# Shaping a minibinder for a SnoaL-like polyketide cyclase

The target is a SnoaL-like polyketide cyclase: MNRAENNTAIMKQFEIMINTADEALSRKLISEKASFFTPASPVPLYGGKGYLSVVHWMRQGFSDVQWKLEEMVAAEDKVAVRWTMTGTHDGDFLGIKATGKKISVCVMNFYYFDEDGKISNDIAAEGMIGILRGIGAMDR

The starting binder has 66 residues: MKLTFAEFMSIFTKAAKESISDDPEEVRKEAEELYKKLKNSDFEFTFEELYQAFLRLRELYKEIRQ

The site includes a target loop running from Phe37 to Tyr46, a helix bearing Trp57, a loop at Leu94 and Gly95, and the C-terminal stretch around Arg133. The binder meets it mainly with helices 1 and 3.

All structures and outcomes here are computed, not measured, with each effect judged by comparing predicted interfaces. Changes always refer to the binder, and each round builds on the best design so far, the current lead.

## Round 1

Problem: Do p.Glu49Met and p.Glu59Ala make the binder stickier?

Solution: Yes, it is predicted to be stickier, and both changes stay. In helix 3, Glu49 only grazes target Pro42, whereas Met49 rests against target Phe37, a suitable partner for a nonpolar chain. Ala59 brushes target Met138 and Asp139, where Glu59 has no lasting contact. Either change could be responsible.

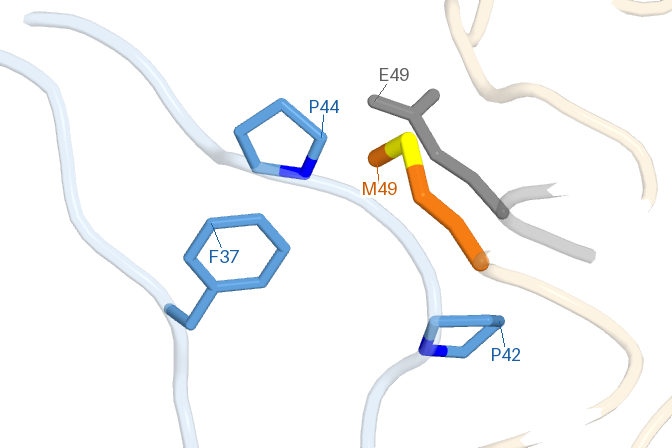
The p.Glu49Met change, with the old side chain gray, the new one orange, and target Phe37, Pro42 and Pro44 blue. Throughout, dashed lines are the polar contacts of just the one model drawn; a bond that most other predictions lack is treated as absent in the text.

## Round 2

Problem: With p.Phe5Val and p.Ala59Val, does the binder become less sticky?

Solution: Yes, far less sticky by prediction, so neither stays. In helix 1, Phe5 nestles among target Thr38, Ser41, Val43, Leu45, Ser53 and Trp57, while Ala59 is peripheral. Valine may be too small to replace the ring, but the variant cannot be placed reliably.

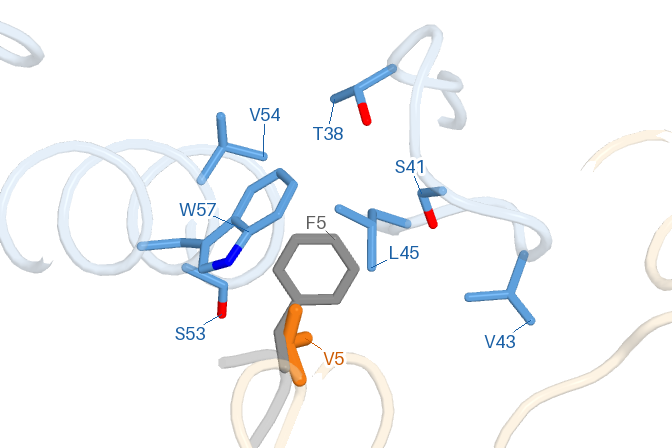
The p.Phe5Val change among target Thr38, Leu45 and Trp57.

## Round 3

Problem: Where does a variant with p.Phe5Gln, p.Glu44Lys and p.Arg56Tyr land relative to the current lead?

Solution: Far below it in the prediction, and it is dropped. In the lead, Glu44 skims target Val43, Pro44 and Tyr46, and Arg56 lies against target Arg133. Polar glutamine in Phe5's largely nonpolar pocket is a plausible culprit, though no dependable arrangement emerges to check this.

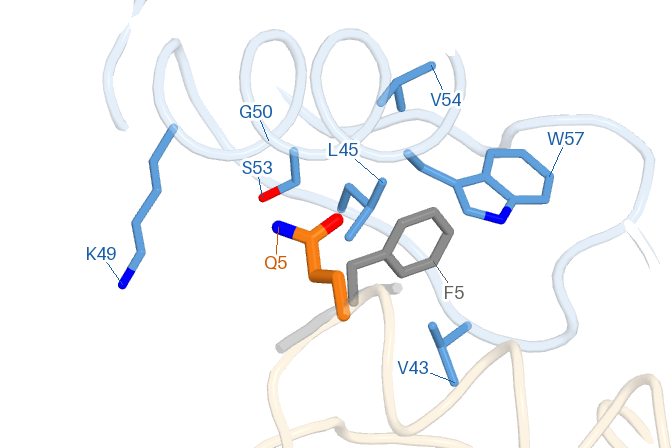
The p.Phe5Gln change, overlaid on the earlier pose, near target Leu45 and Trp57.

## Round 4

Problem: What do p.Met9Val and p.Phe43Ile mean for target engagement?

Solution: Much weaker engagement is expected, so the lead stands. Met9 in helix 1 reaches target Ala40, Ser41 and Trp57, and the binder's loop residue Phe43 covers target Val43 and Leu45. Shorter, branched replacements may leave gaps, although their placement is uncertain.

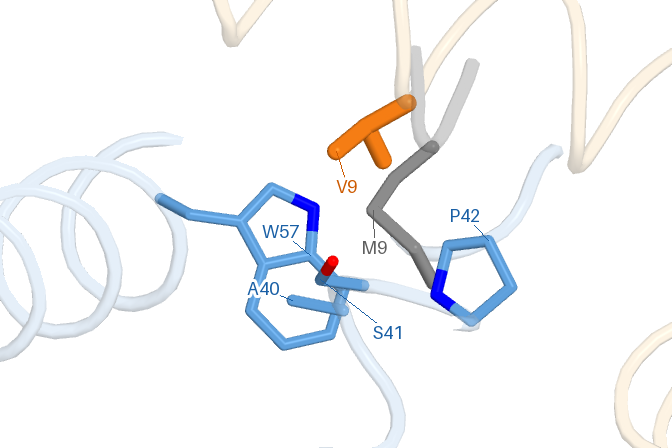
The p.Met9Val change beside target Ala40, Ser41 and Trp57.

## Round 5

Problem: How is binding affected by p.Phe5Tyr and p.Ala59Ser?

Solution: Predicted binding hardly moves, and neither is kept. Tyr5 hydrogen-bonds to target Thr38 and Ser41 but gives up Phe5's packing on target Val43. Ser59 lacks alanine's faint contacts, and binder Met9 leaves target Ala40. Gains and losses may cancel.

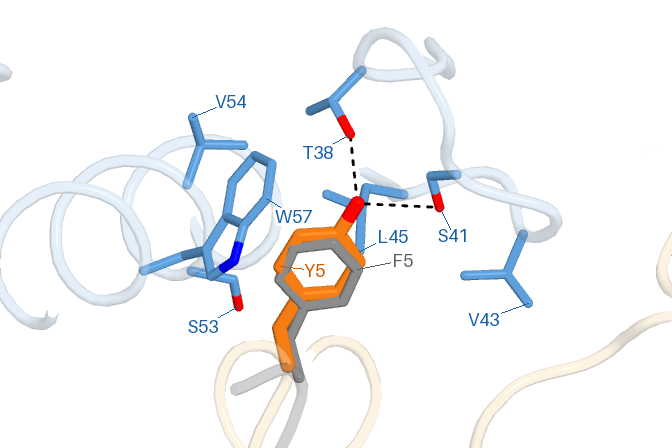
The p.Phe5Tyr change beside target Thr38, Ser41 and Val43.

## Round 6

Problem: Do p.Thr13Ser and p.Asn40Asp make the binder stickier?

Solution: Yes, stickier as modelled, and this becomes the current lead. Ser13 in helix 1 touches target Leu94 just as threonine does, and loop position 40 stays off the interface. Binder Met49 picks up target Pro44, while binder Tyr61 loses its packing against target Leu94. These shifts do not clearly explain the gain.

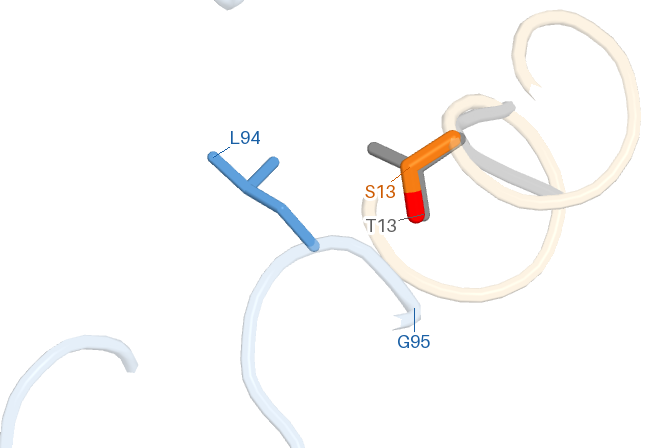
The p.Thr13Ser change near target Leu94 and Gly95.

## Round 7

Problem: With p.Phe5Tyr and p.Lys17Gln, does the binder become less sticky?

Solution: Yes, it is predicted to be less sticky, so both are dropped. Tyr5 again adds hydrogen bonds to target Thr38 and Ser41. Gln17 in helix 1 keeps lysine's hydrogen bond to the backbone of target Gly95 and adds packing there. The contacts leave the decline unexplained.

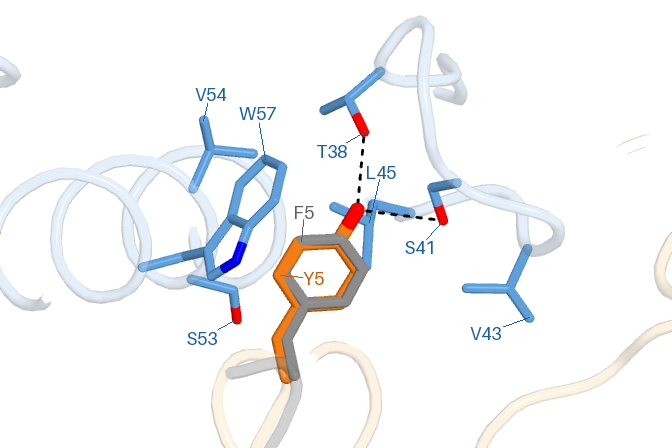
The p.Phe5Tyr change among target Thr38, Ser41 and Trp57.

## Round 8

Problem: Where do p.Met49Ala and p.Ala59Glu put the design relative to the current lead?

Solution: Below it, as computed, and the lead holds. Met49 reaches target Phe37 and Pro44, but Ala49 merely brushes target Pro42. Position 59 has no stable contact before or after, so lost nonpolar packing is a reasonable guess at the cause.

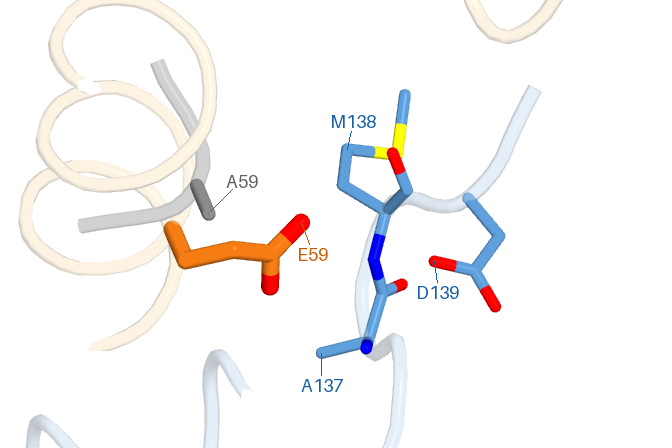
The p.Ala59Glu change near target Ala137, Met138 and Asp139.

## Round 9

Problem: What consequence do p.Phe45Trp and p.Glu63Trp have for target engagement?

Solution: Weaker engagement is predicted, and neither stays. Loop residue Trp45 keeps phenylalanine's contact with target Val43, and Trp63 in helix 3 newly reaches target Leu132 and Met138. However, binder Phe5 loses target Val43 and binder Leu50 loses target Pro42, suggesting that added bulk disturbs existing packing.

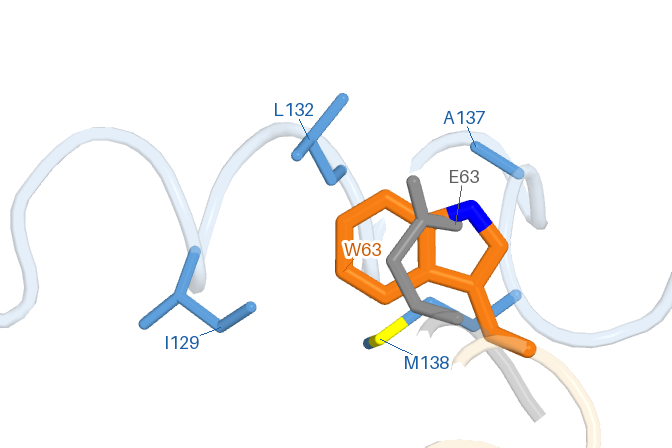
The p.Glu63Trp change beside target Leu132 and Met138.

## Round 10

Problem: How is binding affected by p.Phe45Tyr, p.Met49Glu and p.Ala59Glu?

Solution: Negatively, in the prediction, so the lead is unchanged. Tyr45 still meets target Val43, but Glu49 surrenders methionine's contacts with target Phe37 and Pro44. Glu59 gains target Gly136 while approaching negatively charged target Asp139. Lost packing and repulsion may both contribute.

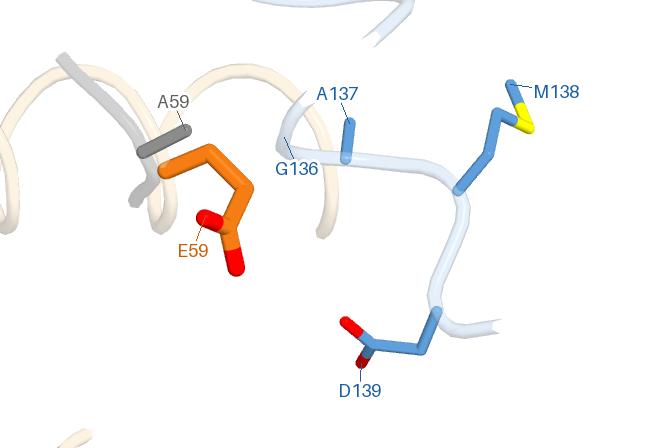
The p.Ala59Glu change near target Gly136 and Asp139.

## Round 11

Problem: Do p.Gln52Glu and p.Glu63Leu make the binder stickier?

Solution: Yes, it is expected to be stickier, and both carry forward. Unlike Glu63, Leu63 settles against target Leu132, a hydrophobic pairing that may explain the gain. Position 52, also in helix 3, has no lasting contact in either design. Binder Lys17 adds packing against target Gly95.

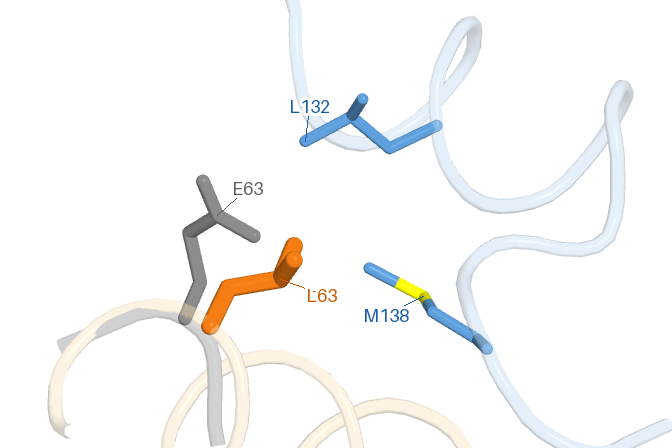
The p.Glu63Leu change beside target Leu132 and Met138.

## Round 12

Problem: With p.Lys17Leu, p.Glu25Ala and p.Ala53Ser, does the binder become less sticky?

Solution: No, it is modelled as stickier and becomes the current lead. Leu17 stays against target Gly95 without lysine's hydrogen bond. Ser53 in helix 3 touches target Pro42 as alanine does, and position 25 in helix 2 remains off the interface. No obvious cause emerges.

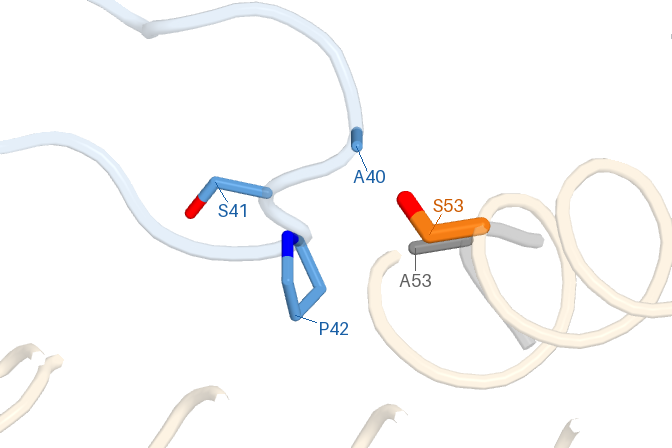
The p.Ala53Ser change near target Ala40, Ser41 and Pro42.

## Round 13

Problem: Where does a variant with p.Ile20Thr and p.Glu30Asp land relative to the current lead?

Solution: Below it by prediction, and it is set aside. Neither loop position 20 nor helix 2 position 30 holds a target contact, before or after. The lead's salt bridge from binder Arg56 to target Glu126 disappears, so the effect may be indirect.

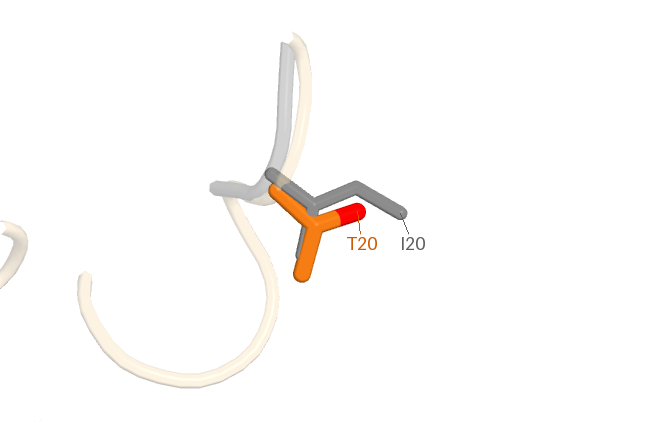
The p.Ile20Thr change, with no target residue near enough to draw.

## Round 14

Problem: What follows for target engagement from p.Asp22Gly and p.Glu44Trp?

Solution: Far weaker engagement is predicted, and both loop changes are dropped. In the lead, Glu44 hydrogen-bonds to target Tyr46 and Asp22 grazes target Met138. Tryptophan may forfeit that bond and glycine may loosen its loop, but no trustworthy arrangement is available to confirm either idea.

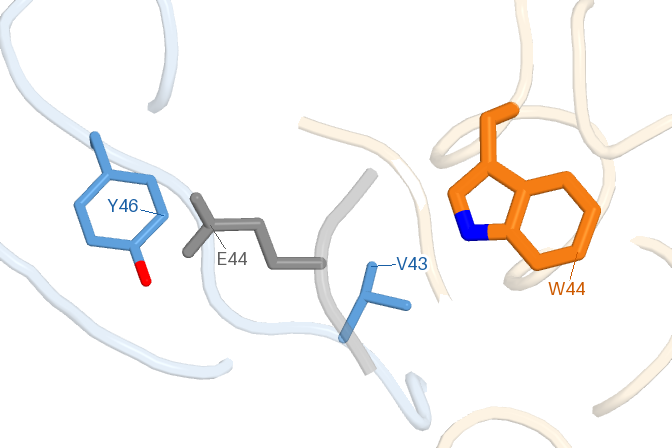
The p.Glu44Trp change, overlaid on the earlier pose, near target Val43 and Tyr46.

## Round 15

Problem: How is binding affected by p.Phe5Tyr and p.Ser53Val?

Solution: Negatively, as computed, so the lead remains. Tyr5 adds its hydrogen bonds to target Thr38 and Ser41, and Val53 extends beyond target Pro42 to Ala40 and Ser41. Yet binder Phe43, Leu50 and Arg56 lose target Leu45, Pro42 and Glu126, respectively. The larger side chains may nudge the binder out of position.

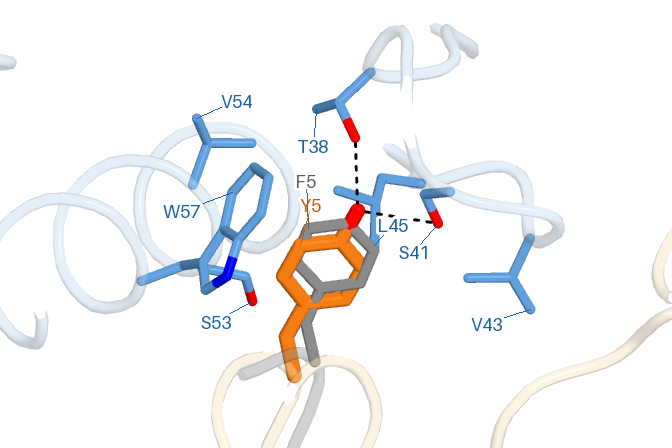
The p.Phe5Tyr change among target Thr38, Ser41 and Leu45.

## Round 16

Problem: Do p.Glu52Trp and p.Arg56His make the binder stickier?

Solution: No, it is predicted to be far less sticky, and neither stays. In the lead, Glu52 forms a salt bridge with target Arg140, and Arg56 with target Glu126, despite lying against positive target Arg133. Trp52 only leans on target Arg140, and His56 scarcely reaches target Arg133. Losing the charge pairs probably matters.

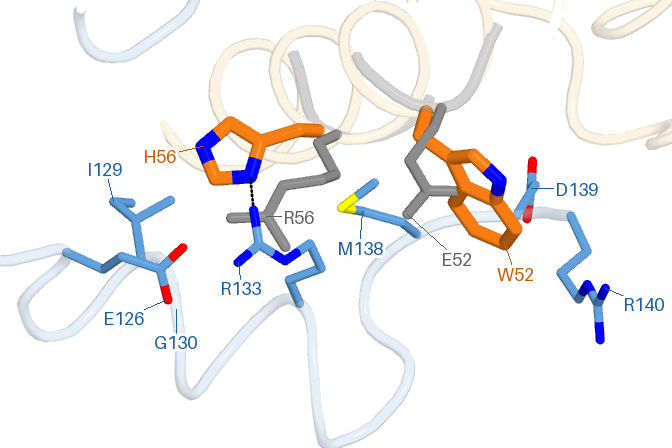
The p.Arg56His and p.Glu52Trp changes near target Glu126, Arg133 and Arg140.

## Round 17

Problem: With p.Leu50Trp and p.Ala59Tyr, does the binder become less sticky?

Solution: Yes, far less sticky as modelled, so both are dropped. Trp50 in helix 3 retains leucine's contact with target Pro42. Ala59 now fits against target Arg133 and Gly136, whereas Tyr59 meets target Leu132 instead. Either large ring may crowd a close fit.

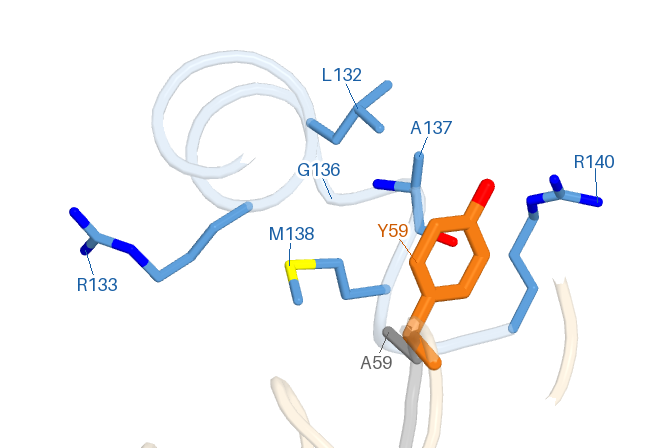
The p.Ala59Tyr change near target Leu132, Arg133 and Gly136.

## What this target wants

The best design comes from round 12: MKLTFAEFMSIFSKAALESISDDPAEVRKEAEELYKKLKDSDFEFTFEMLYESFLRLRALYKLIRQ

It carries p.Thr13Ser, p.Lys17Leu, p.Glu25Ala, p.Asn40Asp, p.Glu49Met, p.Gln52Glu, p.Ala53Ser, p.Glu59Ala and p.Glu63Leu. Its interface is confidently predicted and ranks far above the starting one.

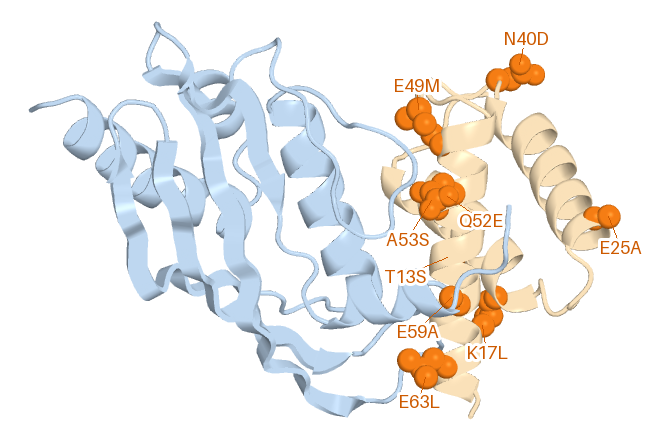
The final complex, with the target pale blue, the binder pale orange and changed side chains as orange spheres.

The predictions favor a nonpolar surface over the target's Phe37 to Tyr46 loop and Trp57, supplied by binder Phe5, Phe8, Met9, Phe12, Phe43, Phe45, Met49 and Leu50. At its edge, binder Glu44 hydrogen-bonds to target Tyr46, while binder Ser13, Leu17 and Tyr61 meet the target's Leu94 and Gly95 loop.

Along helix 3, they favor Glu52 and Arg56 opposite target Arg140 and Glu126, small residues at 53 and 59, and leucine at 63 against target Leu132.

They disfavor designs that shrink binder positions 5, 9, 43 or 49, remove the salt bridges, or add bulk at 44, 45, 50, 53 or 59. Tyrosine at 5 appears in no improved design, despite its extra hydrogen bonds. Because every round combines changes, each preference for a single position remains an inference.